# How a Nanobody Loop Meets a Proline-Rich Edge: Residue-by-Residue Replacements

The surface covered here is a shallow, mixed patch of a peptidylprolyl isomerase, an enzyme that speeds the cis-trans flipping of peptide bonds before proline. Aromatic and nonpolar target residues (Tyr13, Phe23, Phe33, Trp46, Tyr69) lie beside prolines (Pro75, Pro76) and charged groups (Arg29, Asp24, Lys77).

Target sequence: KSPMIGDRVYVHYTGRLLNGKKFDSSLDRKEPFVFNVGKGQVIKAWDIGVCSMLKGEVCLMLCKPEYAYGSSGSPPKVPPNATLVFEKMVGL

The binder is a nanobody, numbered here sequentially along its chain.

Starting binder sequence: QVQLVESGGGLVQAGGSLRLSCAASGSISSLYDMGWYRQAPGKQRELVAAIDSDGSTYYADSVKGRFTLSRDNAKNTVYLQMNSLKPEDTAVYYCNVPLPARYWGQGTQVTVSS

The two are predicted to dock like this:
Amino acid sequence: KSPMIGDRVYVHYTGRLLNGKKFDSSLDRKEPFVFNVGKGQVIKAWDIGVCSMLKGEVCLMLCKPEYAYGSSGSPPKVPPNATLVFEKMVGL
Amino acid sequence: QVQLVESGGGLVQAGGSLRLSCAASGSISSLYDMGWYRQAPGKQRELVAAIDSDGSTYYADSVKGRFTLSRDNAKNTVYLQMNSLKPEDTAVYYCNVPLPARYWGQGTQVTVSS
């Protein structure tokens, strides 16, 4: 079953810039990231994309800046107008 | 869930100092990047400073040399030391966890009088 808006989800992920440089990973912290879907707690691409995933599914998400950190980026690790790649696994 | 609690704001004379604190609780650990943004009336929220999990810091040009960001990993807290304050620094200051989340605190008001 896919998560619904408001659901509490546990996500393991690795995020990279298009050049392959890792900017964040839950695996480095040895714990999943936890958030409530569709509540603006995460970038738009995550709120949208997680609803289409099944529990236990691994997917690769390409996120245009409009659905990520936009023209501002998230300095210092994510530059302005960055397209991001996330490898994600939703578990509960 | 995740809670970010800002404190330390207030009214201060120009040239003065304030120290802001942001305590994180819930599933946020000392391994997360944390940052401060500010928003003055009628303006867009802007990045002030950020600190990553290994202690590397980033500052907006407008605050370099005046503001210092540090973290206490045992307390899961970041501190923003603001020196040589100017009226232009007046804003609501928000703590956040910028990656992967956009968790925001409620904000703390800083008012710098001339």
């Amino acid at each position: 079953k896919s998560p619904m808006i408001g659901d509490r989800v546990y996500v393991h992920y690795t995020g990279r810039l298009l050049n392959g440089k890792k900017f964040d990973s839950s695996l480095d912290r040895k714990e999943p990231f936890v958030f409530n879907v569709g509540k603006g707690q995460v970038i738009k691409a995550w709120d949208i994309g997680v609803c289409s995933m099944l529990k236990g599914e691994v997917c690769l998400m390409l996120c245009k800046p409009e659905y990520a950190y936009g023209s501002s980026g998230s300095p210092p690790k994510v530059p302005p107008n960055a397209t991001l790649v996330f490898e994600k696994m939703v578990g509960l | 869930q995740v809670q970010l609690v800002e404190s330390g704001g207030g009214l201060v004379q120009a040239g003065g100092s304030l120290r802001l604190s942001c305590a994180a609780s819930g599933s946020i650990s000392s391994l997360y990047d944390m940052g401060w943004y500010r928003q003055a009336p009628g303006k867009q929220r802007e990045l002030v400073a950020a600190i990553d999990s290994d202690g590397s810091t980033y500052y907006a040009d407008s605050v370099k040399g005046r503001f210092t960001l540090s973290r206490d990993n045992a307390k899961n807290t970041v501190y923003l030391q603001m020196n040589s304050l100017k009226p232009e620094d007046t804003a609501v200051y928000y703590c956040n966890v910028p990656l992967p989340a956009r968790y925001w605190g409620q904000g703390t008001q800083v008012t710098v009088s001339s």

In the starting design, CDR3 supplies most of the contacts: Leu99 lies against Phe23, Asp24, Tyr69 and Lys77, while Pro100 sits among Tyr13, Phe33 and Trp46. In CDR1, Tyr32 meets Arg29 and Asp33 forms a salt bridge with Lys77. In CDR2, Tyr58 touches Pro76.

Each design below alters the parent, meaning the best design so far. All structures are modelled, and whether a replacement strengthens, weakens or preserves binding is judged by computation, not measured.

## Ile28Arg and Leu99Tyr

Carrying Ile28Arg in CDR1 and Leu99Tyr in CDR3, the binder is predicted to bind better than the parent, so both replacements are carried forward. Ile28 has no steady target contact, and Arg28 makes only a slight one with target Glu31. Tyr99 keeps Leu99's contacts with Phe23 and Asp24, adds Ser74 and Val78, and its side chain hydrogen-bonds to the backbone of Lys77. That polar reach probably helps, though this pair alone cannot separate the two effects.

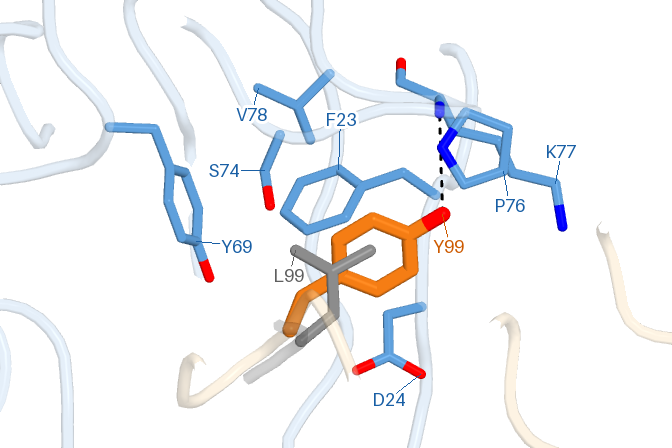
Leu99Tyr beside target residues Phe23, Asp24, Ser74 and Lys77, with the old side chain gray, the new one orange and the target blue. Each close-up shows one of several predicted models, with close polar atoms joined by dashes; the description keeps to bonds found in a majority of the models.

## Tyr99Val

Variant Tyr99Val is modelled as a badly compromised binder, and the parent stays. Tyr99 lies against Phe23, Asp24, Ser74 and Val78 and holds the Lys77 backbone. Val99 cannot be placed with confidence. A likely reason is that valine is smaller and has no polar group to replace the lost hydrogen bond.

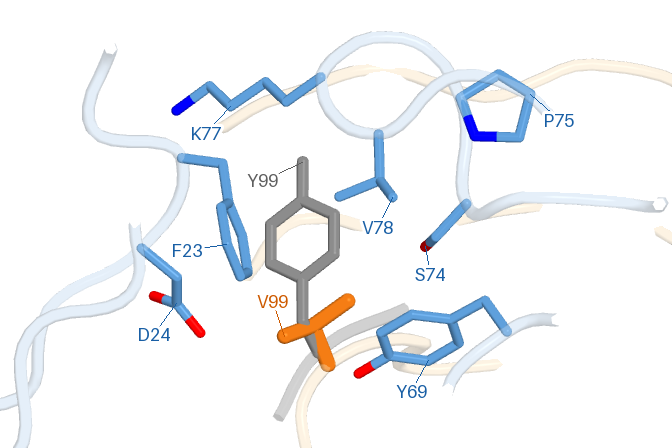
Tyr99Val beside target residues Phe23, Asp24, Ser74, Lys77 and Val78.

## Tyr99Phe

In the Tyr99Phe variant, the binder's hold on the target is predicted to be weaker, so the parent stays. Phe99 retains the whole nonpolar neighborhood and even touches Tyr69 and Lys77, but the hydrogen bond to the Lys77 backbone is gone. Since phenylalanine is essentially tyrosine without its hydroxyl, that group seems to matter here. Elsewhere, Tyr32 loses its hydrogen bond to Arg29, and Asp33 and Ala50 lose their proline contacts.

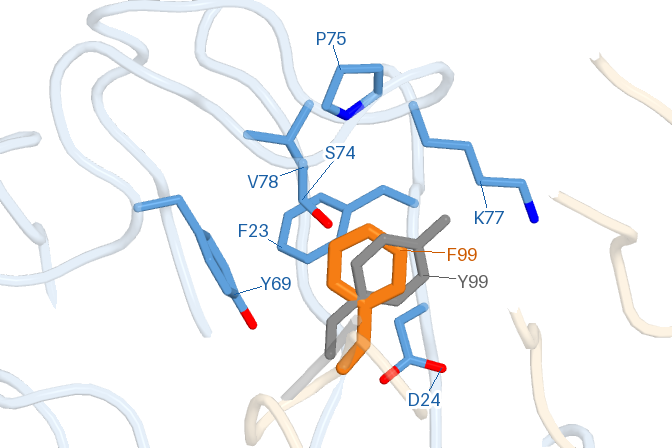
Tyr99Phe beside target residues Phe23, Asp24, Tyr69, Ser74 and Lys77.

## Arg28Asp and Arg102Asp

Binding is what is examined for Arg28Asp in CDR1 with Arg102Asp in CDR3, and the predicted result is a loss relative to the parent, which is kept. Both arginines make only light contact in the parent, Arg28 with Glu31 and Arg102 with Tyr69. Neither aspartate settles into a trustworthy position. Placing negative charge near Glu31 may contribute, but the two effects cannot be separated.

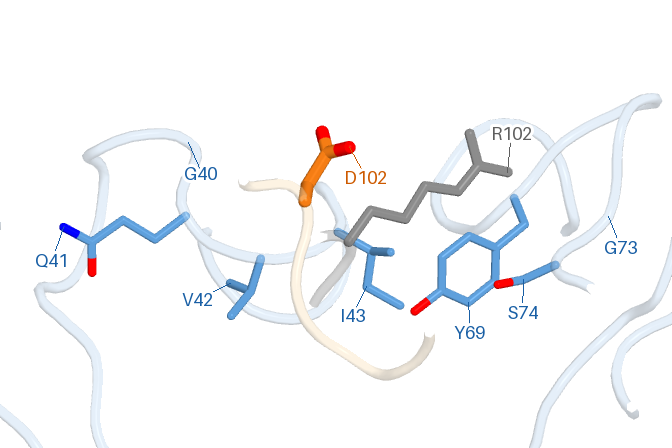
Arg102Asp near target residues Tyr69, Gly73 and Ser74.

## Pro98Tyr and Arg102Tyr

Versus the parent, the variant with Pro98Tyr and Arg102Tyr, both in CDR3, is probably much the weaker binder, and it is dropped. Pro98 uses its backbone to hydrogen-bond with Tyr69 and Ser74, while Arg102 only grazes Tyr69. The model places neither new tyrosine reliably. The bulkier side chain at 98 may disturb those backbone bonds, though the pairing leaves this open.

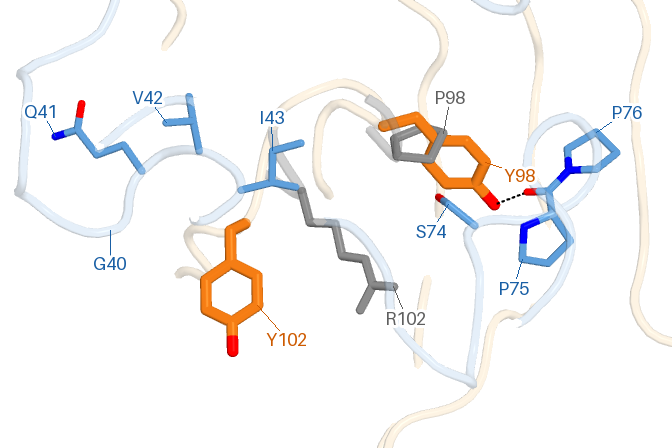
Pro98Tyr and Arg102Tyr near target residues Ser74, Pro75 and Pro76.

## Tyr32Arg and Tyr58Ile

Swap in Tyr32Arg in CDR1 and Tyr58Ile in CDR2, and the binder ends up, by prediction, a stronger one; this design becomes the parent. The contacts do not fully explain why. Arg32 still lies against Arg29 but gives up a hydrogen bond and brings like charges close together. Ile58 keeps the contact with Pro76, which suits a nonpolar side chain. Ser30 gains contact with Arg29 and Asp52 with Lys77, while Leu31 leaves Arg29 and Pro98 loses its bond to Tyr69. The pair shares the credit.

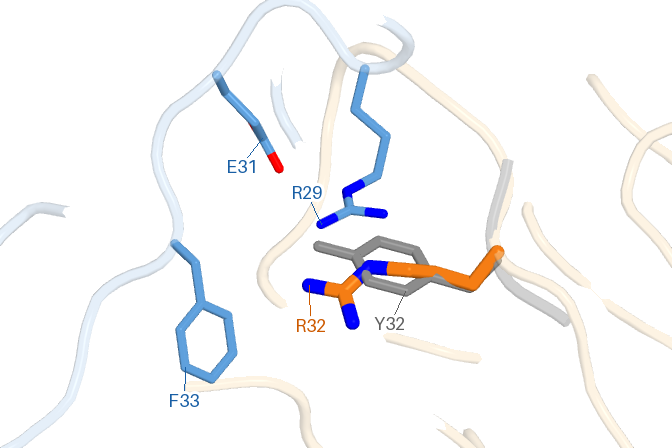
Tyr32Arg beside target residues Arg29, Glu31 and Phe33.

## Ser27Asn and Pro98Asp

Carrying Ser27Asn in CDR1 and Pro98Asp in CDR3, the binder is expected to bind far worse than the parent, which remains in place. Ser27 hydrogen-bonds to Glu31. Pro98 rests on Ser74 and Pro75 and bonds to Ser74 through its backbone. Neither replacement has a dependable modelled position. A charged side chain probably fits poorly beside Pro75, but asparagine's share is unknown.

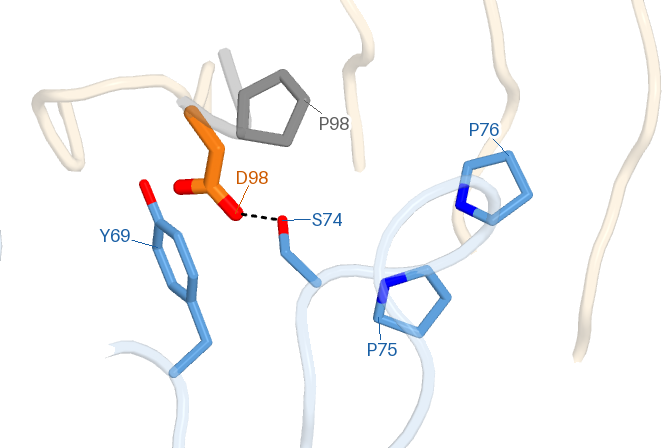
Pro98Asp near target residues Tyr69, Ser74 and Pro75.

## Pro100Ala and Ala101Lys

Variant Pro100Ala with Ala101Lys, neighbors in CDR3, is modelled as a severely compromised binder, and the parent stays. Pro100 fills the space among Tyr13, Phe33 and Trp46 and hydrogen-bonds to Tyr69 through its backbone; Ala101 touches Val42. After the change, the positions of both residues are uncertain. Alanine offers less nonpolar surface and lysine brings charge to a nonpolar contact, so either could be at fault.

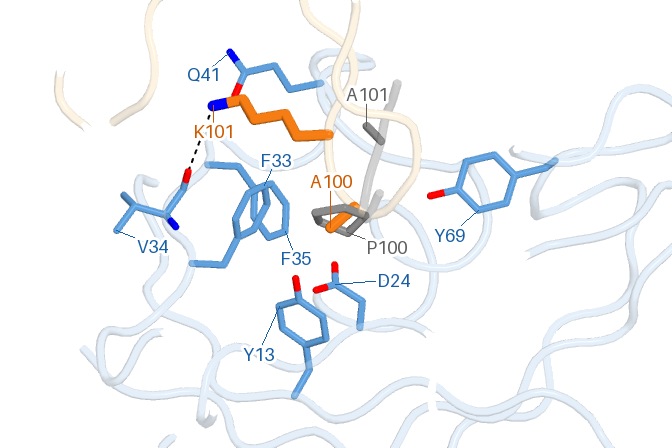
Pro100Ala and Ala101Lys near target residues Tyr13, Phe33 and Tyr69.

## Arg32Pro and Ala101Val

In the variant with Arg32Pro in CDR1 and Ala101Val in CDR3, the binder's hold on the target is predicted to be weaker, and the parent is kept. Pro32 loses the contact with Arg29, and Ser30 loses its own. Val101 keeps Val42 and adds Phe33 and Gln41. The larger side chain's extra contacts evidently do not make up for whatever is lost, though which replacement does the harm is unclear.

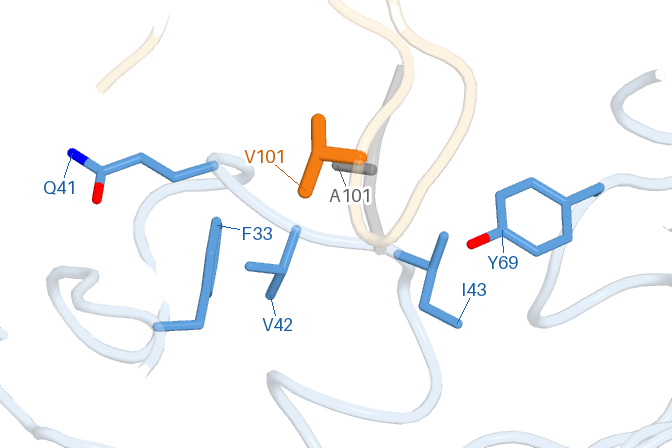
Ala101Val beside target residues Phe33, Gln41 and Val42.

## Pro98Ile and Tyr103Leu

Binding is examined next for Pro98Ile with Tyr103Leu, both in CDR3, and the predicted result is a large loss relative to the parent, which stays. Pro98 lies on Ser74 and Pro75, and Tyr103 lies on Phe33. Neither new side chain is confidently located. Leucine cannot offer Phe33 an aromatic partner, which may matter, but the cost is not assigned to either position.

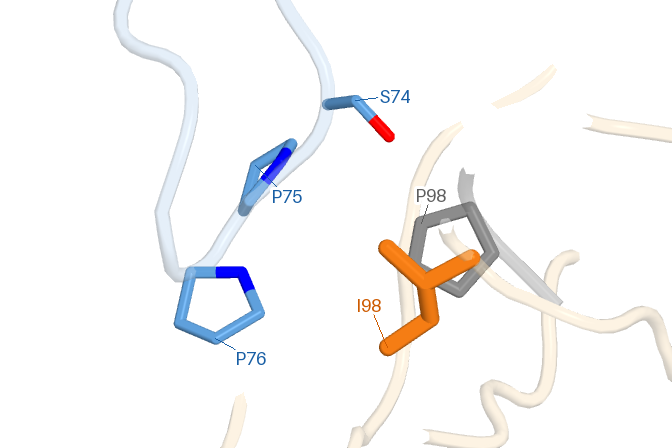
Pro98Ile near target residues Ser74, Pro75 and Pro76.

## Ser27Gly and Ser29Gly

Versus the parent, the variant with Ser27Gly and Ser29Gly, both in CDR1, is probably an equally good binder; it is not carried forward. Gly27 loses the hydrogen bond to Glu31 and keeps only a faint contact, while residue 29 has no steady target contact before or after. The bond to Glu31 therefore seems to contribute little.

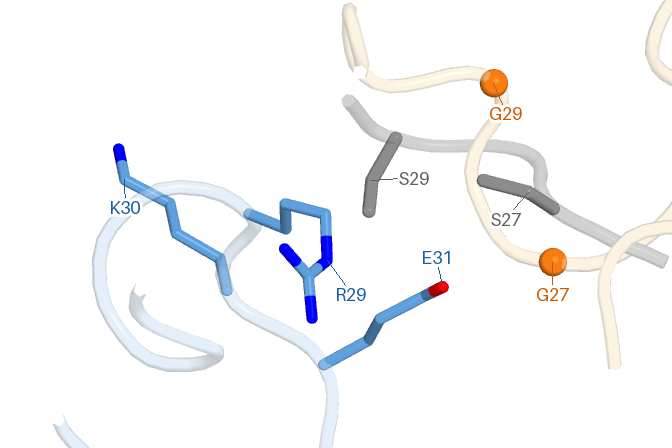
Ser27Gly and Ser29Gly near target residues Arg29, Lys30 and Glu31.

## Ser27Gly and Pro100Leu

Swap in Ser27Gly in CDR1 and Pro100Leu in CDR3, and the binder is predicted to bind much like the parent, which stays. Leu100 keeps Tyr13, Phe33, Trp46 and the backbone bond to Tyr69, and adds Val42. Tyr99 gains backbone bonds to Tyr69 and Ser74, but Pro98 loses its contacts with Ser74 and Pro75. Leucine is also large and nonpolar, which probably explains why it is tolerated here.

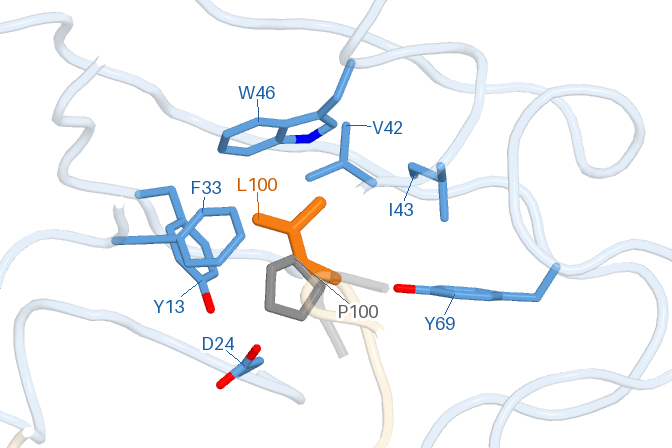
Pro100Leu among target residues Tyr13, Phe33, Val42 and Trp46.

## Asp52Phe

Carrying Asp52Phe in CDR2, the binder is expected to bind about as well as the parent, and the replacement is not kept. Asp52 touches Lys77, whereas Phe52 moves its contact to Pro76, a reasonable nonpolar partner. Gln1 and Val2 gain contacts with the target, while Ser30, Leu47 and Ala50 lose theirs. These shifts may roughly cancel.

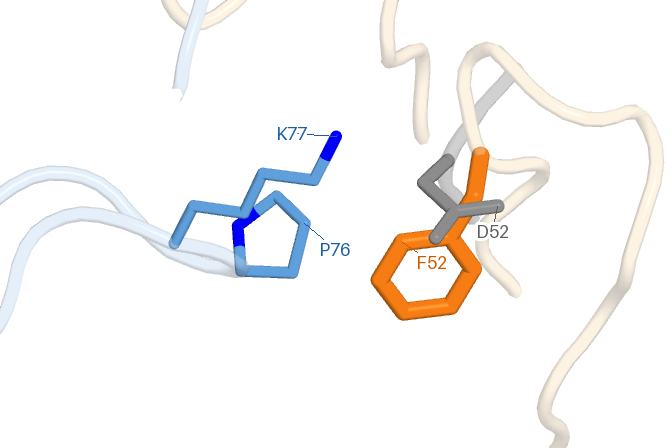
Asp52Phe beside target residues Pro76 and Lys77.

## Pro98Leu

Variant Pro98Leu is modelled as a severely compromised binder, so the parent stays. This replacement in CDR3 stands alone, so the predicted loss belongs to position 98. Pro98's contacts with Ser74 and Pro75 give way to a leucine whose position is unresolved. Since leucine is also nonpolar, polarity is not the explanation; proline's rigid ring may be what matters.

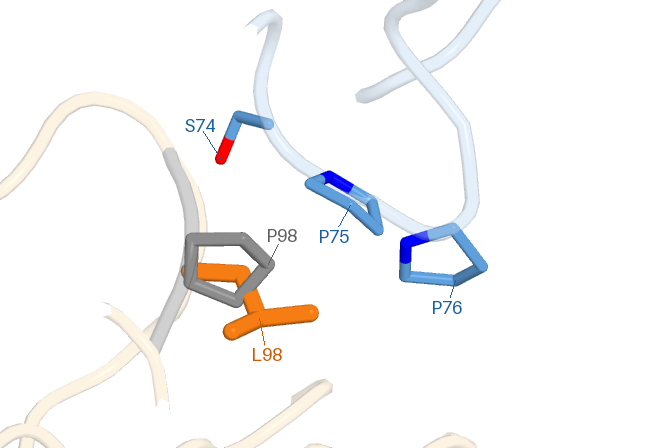
Pro98Leu near target residues Ser74, Pro75 and Pro76.

## Ala50Asp and Tyr99Ile

In the variant with Ala50Asp in CDR2 and Tyr99Ile in CDR3, the binder's hold on the target is predicted to be far weaker, and the parent is retained. Ala50 lies against Pro75 and Pro76, and Tyr99 spans Phe23, Asp24, Ser74 and Val78 while holding the Lys77 backbone. Neither new residue is placed convincingly. Isoleucine lacks the hydroxyl needed for that bond, but charge beside the prolines may also hurt.

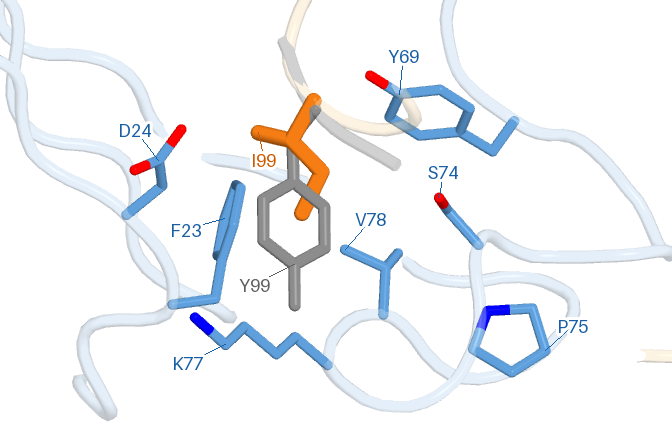
Tyr99Ile near target residues Phe23, Asp24, Ser74 and Lys77.

## Ala101Gly

Binding is examined for Ala101Gly in CDR3, and the predicted result is a large gain over the parent, so the replacement is carried forward. Ala101 touches Val42. Gly101 gives that up but hydrogen-bonds to Tyr69 through its backbone. Pro98 also gains a backbone bond to Tyr69, Tyr99 touches Tyr69, and Gln1 pairs backbone to backbone with Val34. Glycine's small size may let the loop settle closer to Tyr69.

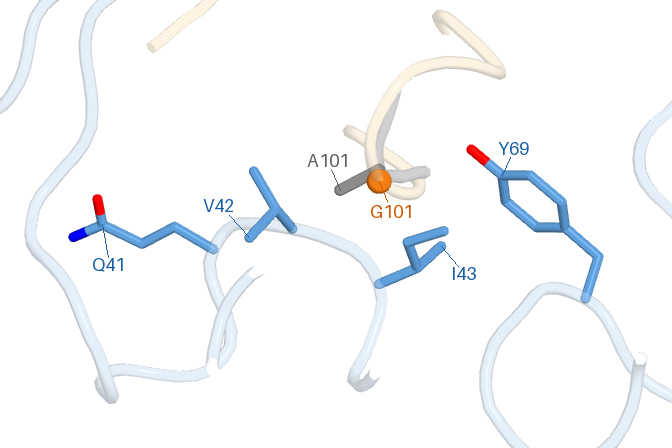
Ala101Gly near target residues Gln41, Val42, Ile43 and Tyr69.

## The best design

The last design is the best overall and is predicted to bind far better than the starting one. It carries Ile28Arg, Tyr32Arg, Tyr58Ile, Leu99Tyr and Ala101Gly.

Final binder sequence: QVQLVESGGGLVQAGGSLRLSCAASGSRSSLRDMGWYRQAPGKQRELVAAIDSDGSTIYADSVKGRFTLSRDNAKNTVYLQMNSLKPEDTAVYYCNVPYPGRYWGQGTQVTVSS

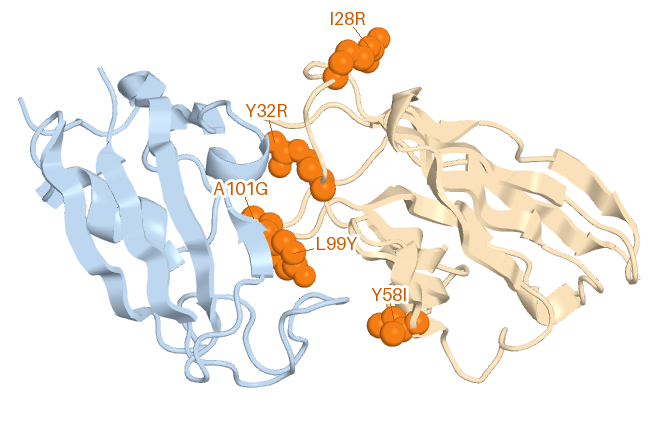
The whole modelled complex, with the target pale blue, the binder pale orange and the replaced side chains as orange spheres.

## What this target wants from a binder

The predictions favor a CDR3 that lies closely along Tyr69, Ser74 and Pro75. Position 98 wants proline: leucine alone brings a large predicted loss, and tyrosine, aspartate and isoleucine fare as badly in pairs. Position 99 wants tyrosine, which combines aromatic surface with a hydrogen bond to the Lys77 backbone. Phenylalanine costs something and valine much more.

Position 100 wants a sizable nonpolar side chain among Tyr13, Phe33 and Trp46. Proline and leucine both serve, while alanine fails in company with a lysine at 101. Position 101 favors glycine; valine and lysine appear only in weaker pairs, so their own effects are less certain. Arg102 hydrogen-bonds to the backbones of Tyr69 and Gly73 in the final model, and Tyr103 does so to that of Gln41 while touching Phe33. Keeping both is sensible, though neither was tested alone.

Around this core, Asp33 offers a charge partner for Lys77 but was never varied. Small Ala50 and nonpolar Ile58 suit the prolines, and aspartate at 50 is best avoided, with the caution that it was tried only alongside a change at 99. Arg32 belongs to a favorable pair, yet its closeness to Arg29 leaves its own value unclear. Positions 27 and 52 look more forgiving: glycine at 27 and phenylalanine at 52 are predicted to cost little.